Designing a minibinder against a Chryseobacterium aminotransferase-fold enzyme

The target was an aminotransferase class I/II-fold pyridoxal phosphate-dependent enzyme from Chryseobacterium.

Target sequence: MGNGSDELIDLIIKVFCEPKNDSILMMNPSFAMYGFYASVNGNDVLLLDLDENFEIDKEEFLKITNEKQPKVFFLCSPNNPTGNSVEDIEFYIQNFDGIVVVDEAYIEFSEKESCIDLLEKYSNLIVLQTFSKAWGMAGARVGTAYSSKKSPGSLTVLKPLTM

Starting binder sequence: MSEFEKMIEKHYKELKKIKDSNKKEVREATLNVINEYMKAIYEMEDDEEAEILLKLLLYLLEKFKKRLKRLRKQ

The two are predicted to dock like this:
């Protein structure tokens, strides 16, 4: 079984995106599970190709957002697999007409502060974290369910299967 | 009332509202629930309580998903 953040990603897509009609936006390259779960839900996956410094082209972001109107934008920061944090993250939150999901699964490896405090400022923001206490232990306890005891476990990064 | 107990109460309150919720209400609740639970779990010192809250969050989101599926069929 994968970690709990994968379940959250899947559920976020299924709640906010209508099958066949809605799309998500994500960086390319980035965590493949965003695209996988969107495709399973029948949603188009729009890609922002990162430049040679693994940074987003803001003009392409604005163009795609305006023209295609994706419902959810996944920002993996630090980004899997490139390792860098997304610069100017508030710009994307402010200029996206939909739900911005900042995936901080790797925040403990970042020099930047978490976006968790921005939740007070932005109503269209979701911040995902690997909760080492909860997710690590929940991953180890998945078979014990929410009413049972725990075993310490390791965080598991699910690698996507190619389709 | 502890933060854990407040979140347990919120869990049952949200469960009761689902059957009468429309799509917009389900989506607004999803955003609110994710953010409140994630913050509570992040700040929680007791590992067992944090795990319980995470499971409750996932259970609520599954119910929200199922409600949306039902609404789409109508």
């Amino acid at each position: 079984m994968g970690n709990g953040s994968d379940e959250l990603i899947d559920l976020i897509i299924k709640v906010f995106c209508e099958p066949k009609n809605d799309s998500i936006l994500m960086m390319n390259p980035s965590f493949a599970m965003y695209g996988f779960y969107a495709s399973v839900n029948g949603n188009d996956v729009l890609l922002l190709d990162l430049d040679e410094n693994f940074e987003i082209d803001k003009e392409e972001f604005l163009k795609i957002t305006n023209e295609k109107q994706p419902k959810v934008f996944f920002l993996c920061s630090p980004n899997n697999p490139t390792g860098n944090s997304v610069e100017d993250i508030e710009f994307y939150i402010q200029n996206f007409d939909g739900i911005v999901v900042v995936d901080e699964a790797y925040i403990e490896f970042s020099e930047k502060e978490s976006c968790i405090d921005l939740l007070e400022k932005y109503s269209n923001l979701i911040v995902l974290q690997t909760f080492s206490k909860a997710w690590g232990m929940a991953g180890a306890r998945v078979g014990t369910a929410y009413s049972s005891k725990k075993s310490p476990g390791s965080l598991t990064v699910l690698k996507p299967l190619t389709m | 009332m502890s933060e854990f107990e407040k979140m347990i109460e919120k869990h049952y309150k949200e469960l009761k509202k689902i059957k009468d919720s429309n799509k917009k209400e389900v989506r607004e609740a999803t955003l609110n629930v994710i953010n409140e639970y994630m913050k509570a779990i992040y700040e929680m010192e007791d590992d067992e309580e944090a795990e319980i809250l995470l499971k409750l969050l996932l259970y609520l989101l599954e119910k929200f998903k199922k409600r949306l599926k039902r609404l789409r069929k109508q």

All structures and outcomes here were predicted by a model rather than measured, and real binding may differ.

1. The first design made the swaps E48Y/R72M in the binder's third helix. E48 had no stable target contact, while R72 hydrogen-bonded to the backbone of target K14, lay against E18 and P19, and formed a salt bridge with E18. The design scored far below the start, which remained the incumbent. It could not be placed reliably on the target. Losing arginine's polar contacts may have mattered, but the new tyrosine could also have contributed.

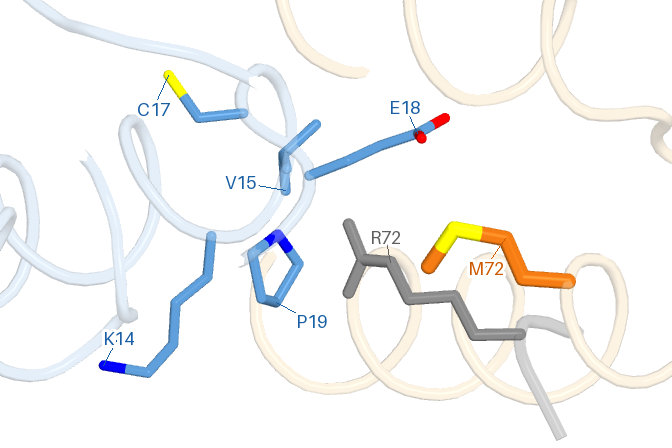
R72M near target K14, E18 and P19, with the old side chain in gray, the new one in orange and target residues in blue. The close-ups each come from a single predicted structure, whose polar contacts are dashed; the description keeps to bonds found in a majority of the models.

2. L61I/F64Y altered the same helix, where binder L61 rested on target L11 and binder F64 grazed target V15. The result was a poorer predicted binder and was dropped. Its position on the target was uncertain, so no contacts showed whether the branched isoleucine or the added hydroxyl was responsible.

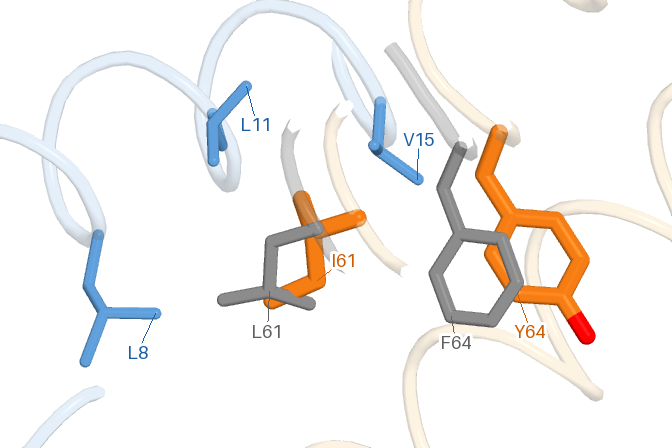
L61I/F64Y with target L8, L11 and V15.

3. K65A shortened a third-helix lysine that leaned on target L11 and K14. This design scored far above the start and became the incumbent. The alanine only brushed target L11, K14 and V15, while binder E62 now settled against L11. Removing a long, positive side chain probably relieved crowding or repulsion beside the target's own lysine.

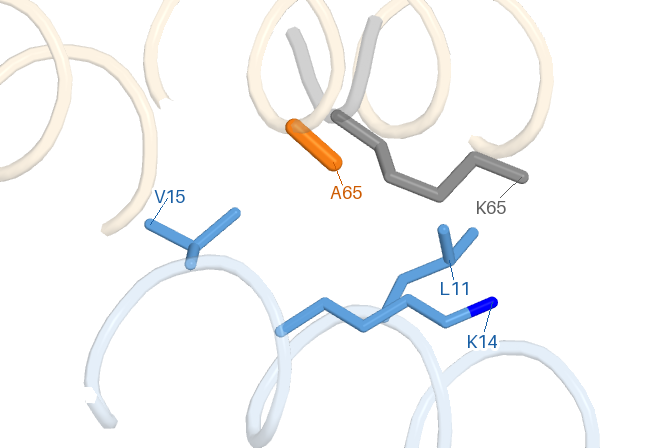
K65A with target L11, K14 and V15.

4. I34L/L58I exchanged two side chains for their isomers. I34, in the binder's second helix, touched target I12 and I126, and L58, in the third, touched target E7 and L8. The pair was expected to hurt greatly and was discarded. In a shifted pose, binder L34 kept the same partners, but I58 only skimmed target E7, L8 and L11. Binder M38 lost target Q129, while binder R72 gained a hydrogen bond to the target's C17 backbone. With hydrophobicity nearly unchanged, shape at one or both positions was the likely cause.

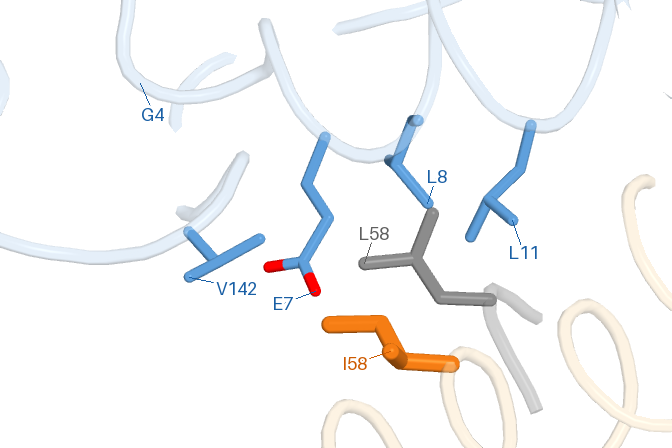
L58I with target E7, L8 and L11.

5. A65T replaced the binder alanine that lightly touched target L11, K14 and V15. The design scored level with the incumbent, and alanine stayed. Threonine made firmer contact with target K14 to no evident benefit, suggesting that a small, uncharged residue was enough here.

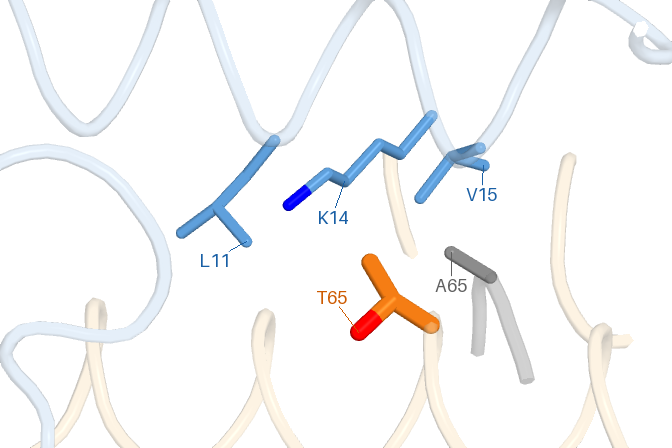
A65T with target L11, K14 and V15.

6. L54F/L68M changed two third-helix leucines, the first lying against target F131 and the second against target V15. This was a better predicted binder and took over as the incumbent. The phenylalanine reached target G4, L8 and L155 as well as F131, and the methionine kept V15. The pose moved, and binder R72 added hydrogen bonds to the backbone of target V15 and C17. The gain may have come from this reseating, and neither swap could be credited alone.

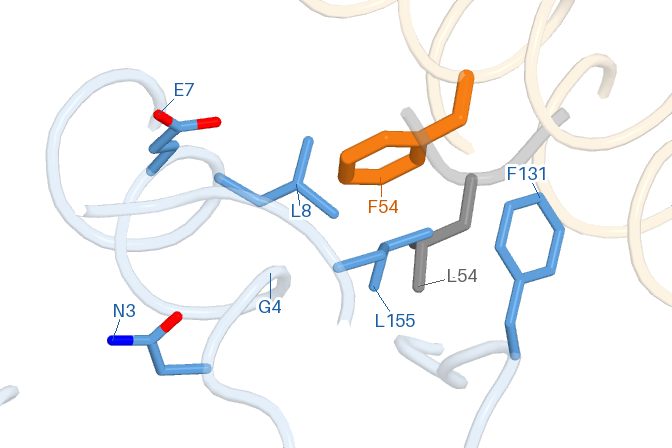
L54F with target G4, L8, F131 and L155.

7. E48W put a large aromatic ring in place of a binder glutamate that now just reached target Y146. The swap was expected to hurt and was not kept. Tryptophan lay against target V157 in an altered pose. Accommodating the rigid ring may have drawn the binder into a less favorable position, so a new contact was no guarantee of progress.

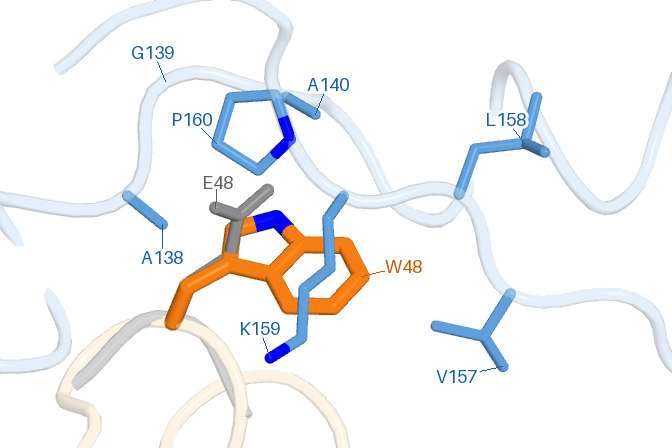
E48W near target A138, V157 and L158, with the old binder superimposed on the new pose.

8. F64M replaced the binder ring that grazed target V15 with a flexible chain. Predicted binding was essentially unchanged, and F64 was retained. Although the pose shifted, methionine touched V15 just as faintly, consistent with a position at the margin of the interface.

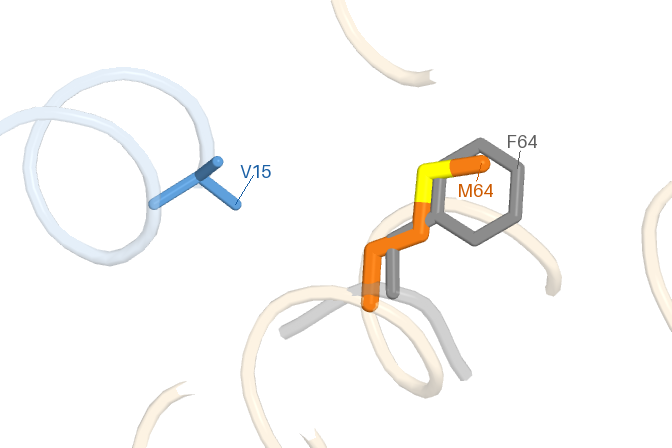
F64M with target V15.

9. R27E/L58I combined a charge reversal in the second helix with a change of branching in the third. Binder R27 had rested on target V15 and F16, hydrogen-bonded to the V15 backbone and formed a salt bridge with E18. Binder L58 had contacted target E7 and L8. The design was expected to be a stronger binder, and both swaps were carried forward. In the new pose, E27 touched target F16, and I58 sat against target L8 and L11. Binder K23 and R72 also lost their salt bridges to target E18, and R72 its bond to the C17 backbone, so those links appeared dispensable. More hydrophobic surroundings for I58 may have compensated, though neither swap was isolated. Since L58I also appeared in design 4, that loss may have reflected I34L or the different background.

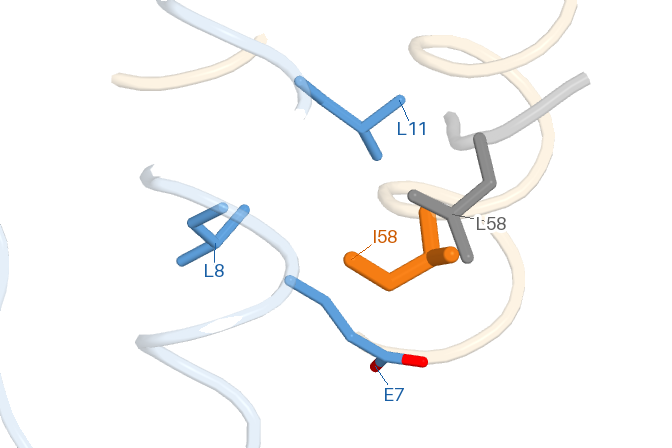
L58I with target E7, L8 and L11.

10. H11Y/Y37F changed residues in the binder's first and second helices, neither in lasting contact with the target. The design scored about the same as the incumbent, which stood. The pose moved, but neither new ring engaged the target, probably explaining the indifference.

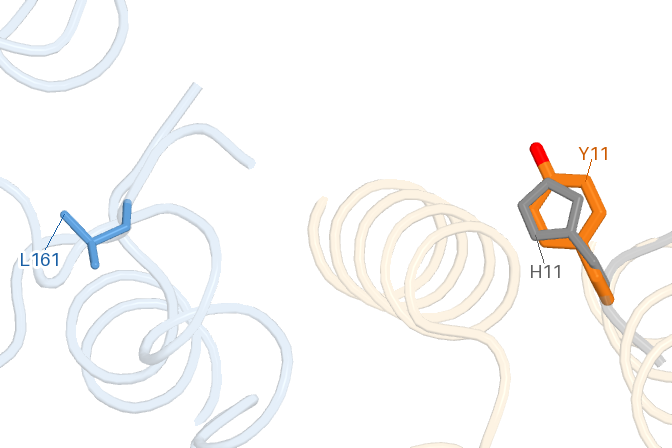
H11Y with target L161.

11. N35V/R72Q replaced two polar binder residues. N35, in the second helix, touched target L119 and hydrogen-bonded to the backbone of L125 and V127. R72 bonded to the backbone of target K14 and V15 and lay against E18. The design was expected to be a weaker binder and was set aside. Valine kept L119 and glutamine kept E18, and binder K39 reached L119 as the pose changed, but the backbone bonds were gone. Valine's side chain cannot hydrogen-bond and glutamine is shorter than arginine, so either lost anchor could have accounted for the decline.

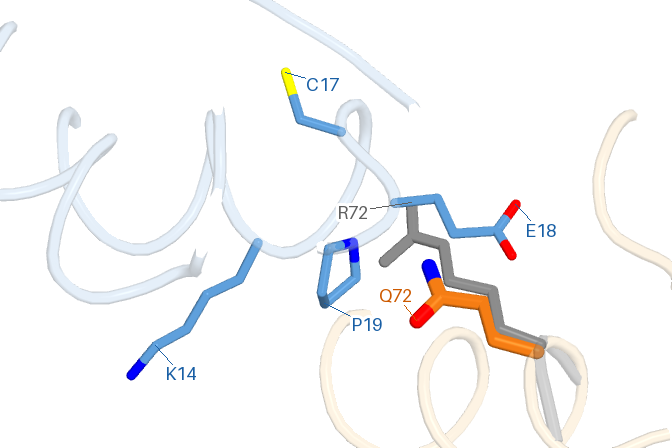
R72Q near target K14, C17, E18 and P19, with the old binder overlaid on the new pose.

12. D47E/Y59H lay in the binder's third helix, where D47 skimmed target M137, A138 and R141 and Y59 had no regular partner. The swaps were expected neither to help nor to hurt, and were left out. Neither new residue held a target contact in the shifted pose, suggesting that these positions contributed little.

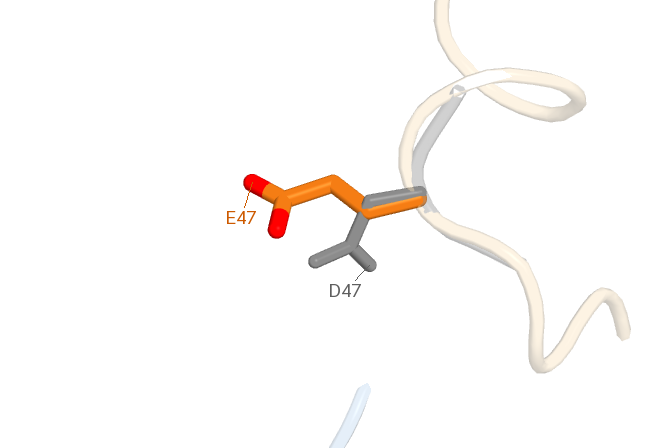
D47E, with the old binder overlaid on the new pose and no target residue near enough to show.

13. K39I made a second-helix position hydrophobic, replacing a lysine that had no persistent target contact in the incumbent. It gave a comparable predicted binder and was not adopted. Isoleucine met target I116 and L119, and the pose adjusted so that binder L56 met target L158. The contacts did not explain why this extra packing brought no gain.

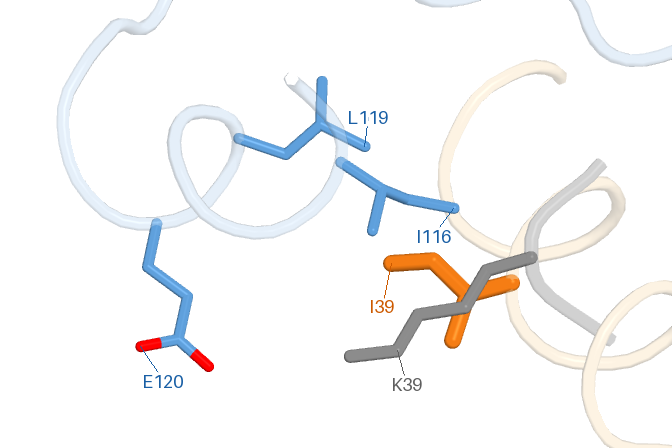
K39I with target I116, L119 and E120.

14. T30I enlarged a second-helix threonine that sat against target V15 and F16. The design scored far below the incumbent and was rejected. Isoleucine kept both partners, but the pose changed: binder I34 left target I12 for F16, and binder E27 formed a salt bridge with target K71. The larger side chain probably did not fit the threonine's space and displaced the helix, despite its hydrophobic neighbors.

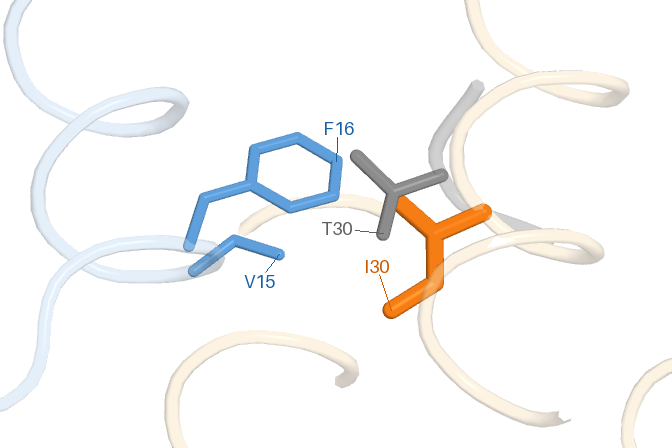
T30I with target V15 and F16.

15. H11Y/Y42N changed binder H11, which had no stable partner, and Y42, which rested on target Q129 from the second helix. Predicted binding stayed about level, so the incumbent remained. In a shifted pose, Y11 reached target V157 and N42 touched target F131, while binder L31 lost target F16. These gains and losses may have cancelled, or each may have been minor.

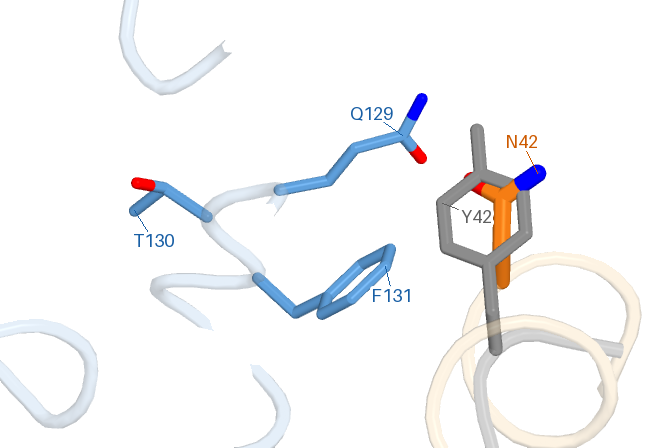
Y42N with target Q129, T130 and F131.

16. D47E/K73A lengthened the binder aspartate that brushed target M137, A138 and R141, and trimmed a lysine near the binder's C-terminus that had no consistent contact. The design scored on a par with the incumbent and was not kept. The pose moved and E47 now touched target W135, while A73 stayed free. Glutamate had made no such contact in design 12, which suggested a loosely held edge.

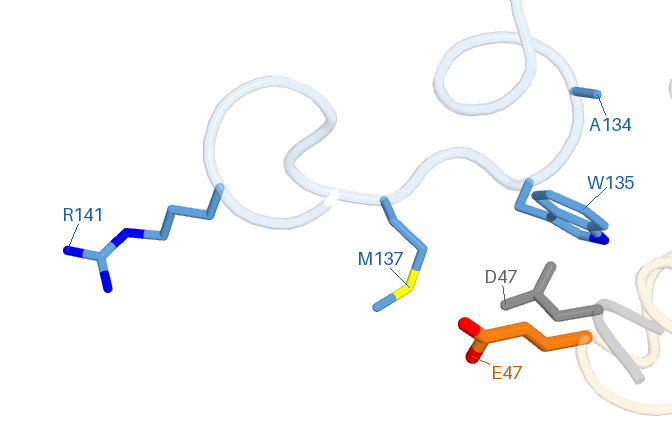
D47E with target A134, W135, M137 and R141.

17. Y12F/F54D removed a hydroxyl from a first-helix residue with no settled target contact, and put an acid in place of the binder ring covering target G4, L8 and F131. The result was a similar predicted binder, and the incumbent held. F12 remained unengaged, and D54 kept only target F131 in an altered pose. The contacts did not explain this tolerance, which cast doubt on the ring as the source of the gain in design 6.

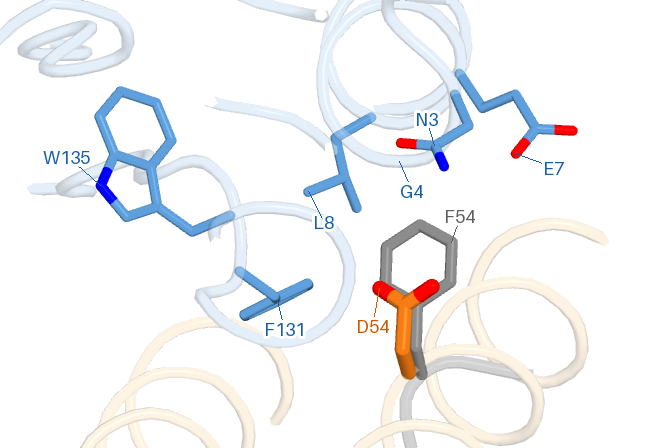
F54D with target G4, L8 and F131.

18. L15H/D46S changed a first-helix leucine and a loop aspartate of the binder, neither of which held a target contact. The design was expected to be a much weaker binder and was discarded. The new residues also stayed off the target, yet the interface rearranged as in design 14, with binder I34 trading target I12 for F16 and binder E27 pairing with target K71. The effect was presumably indirect: histidine may have disturbed packing between the binder's helices, or serine may have altered the loop.

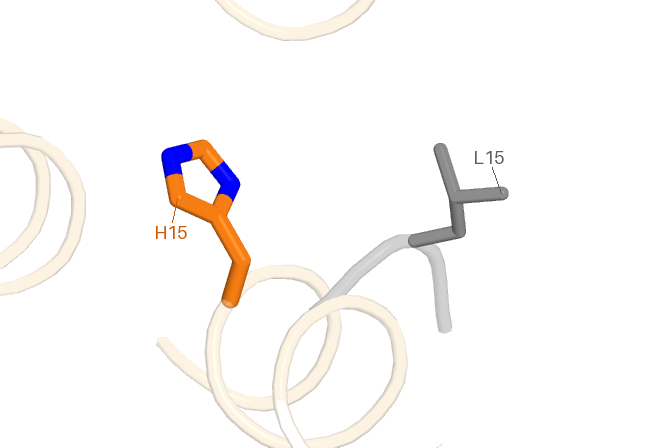
L15H, with the old binder superimposed on the new pose and no target residue within drawing range.

19. E48R/Y59H reversed the charge of a binder glutamate that faintly touched target R141 and replaced a tyrosine with no regular partner. The design scored about even with the incumbent, which was retained. The pose shifted, and neither new residue engaged the target steadily. Set beside design 7, this suggested that position 48 tolerated either charge more readily than a bulky aromatic ring.

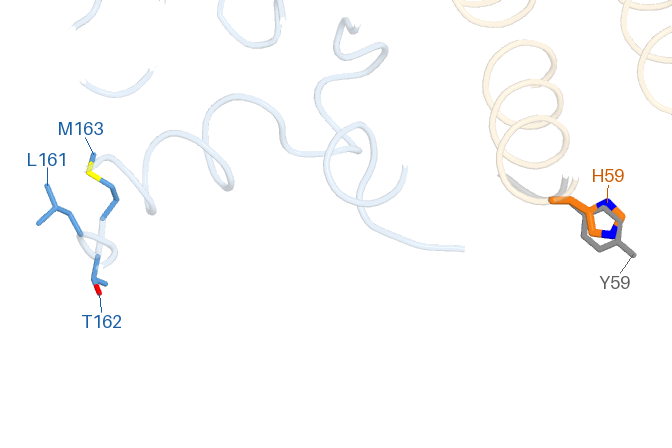
Y59H with target L161, T162 and M163.

The best design overall was design 9, carrying R27E/L54F/L58I/K65A/L68M. It was a far better predicted binder than the start, and its interface was modelled with confidence.

Final binder sequence: MSEFEKMIEKHYKELKKIKDSNKKEVEEATLNVINEYMKAIYEMEDDEEAEILFKLLIYLLEKFAKRMKRLRKQ

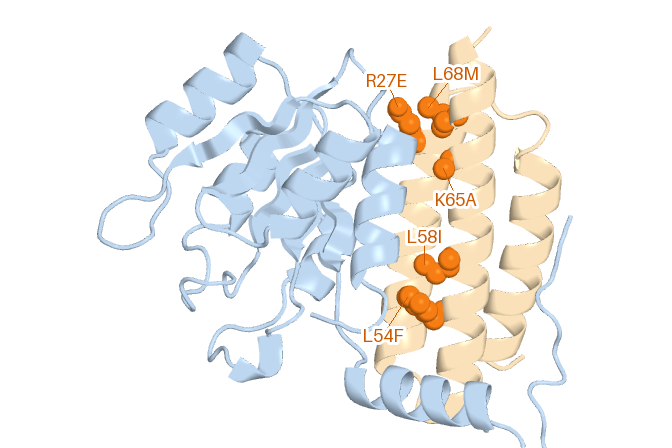
The final complex, with the target in pale blue, the binder in pale orange and the side chains that differ from the start as orange spheres.

The predictions favored a largely hydrophobic face formed by the binder's second and third helices. On the second, T30, L31, I34 and M38 covered target I12, V15, F16, I99, I126, L128 and F131. On the third, L57, I58, L61 and M68 followed target L8, L11 and V15. Binder N35 and R72 added hydrogen bonds to the target backbone, and replacing both together was disfavored, whereas salt bridges to target E18 appeared optional.

The clearest preferences, each from single swaps, were a small, uncharged residue at binder position 65 and threonine over the bulkier isoleucine at 30. F54 with M68, and E27 with I58, were favored as pairs, although position 54 also tolerated aspartate. Extra contacts from binder positions 11, 39 and 47 brought no predicted gain. The predictions argued against lysine at 65 and a large aromatic at 48. Less certainly, because the swaps came in pairs, they favored preserving the shapes of binder I34 and L61 and leaving L15 and D46 alone, even though those two lay outside the interface.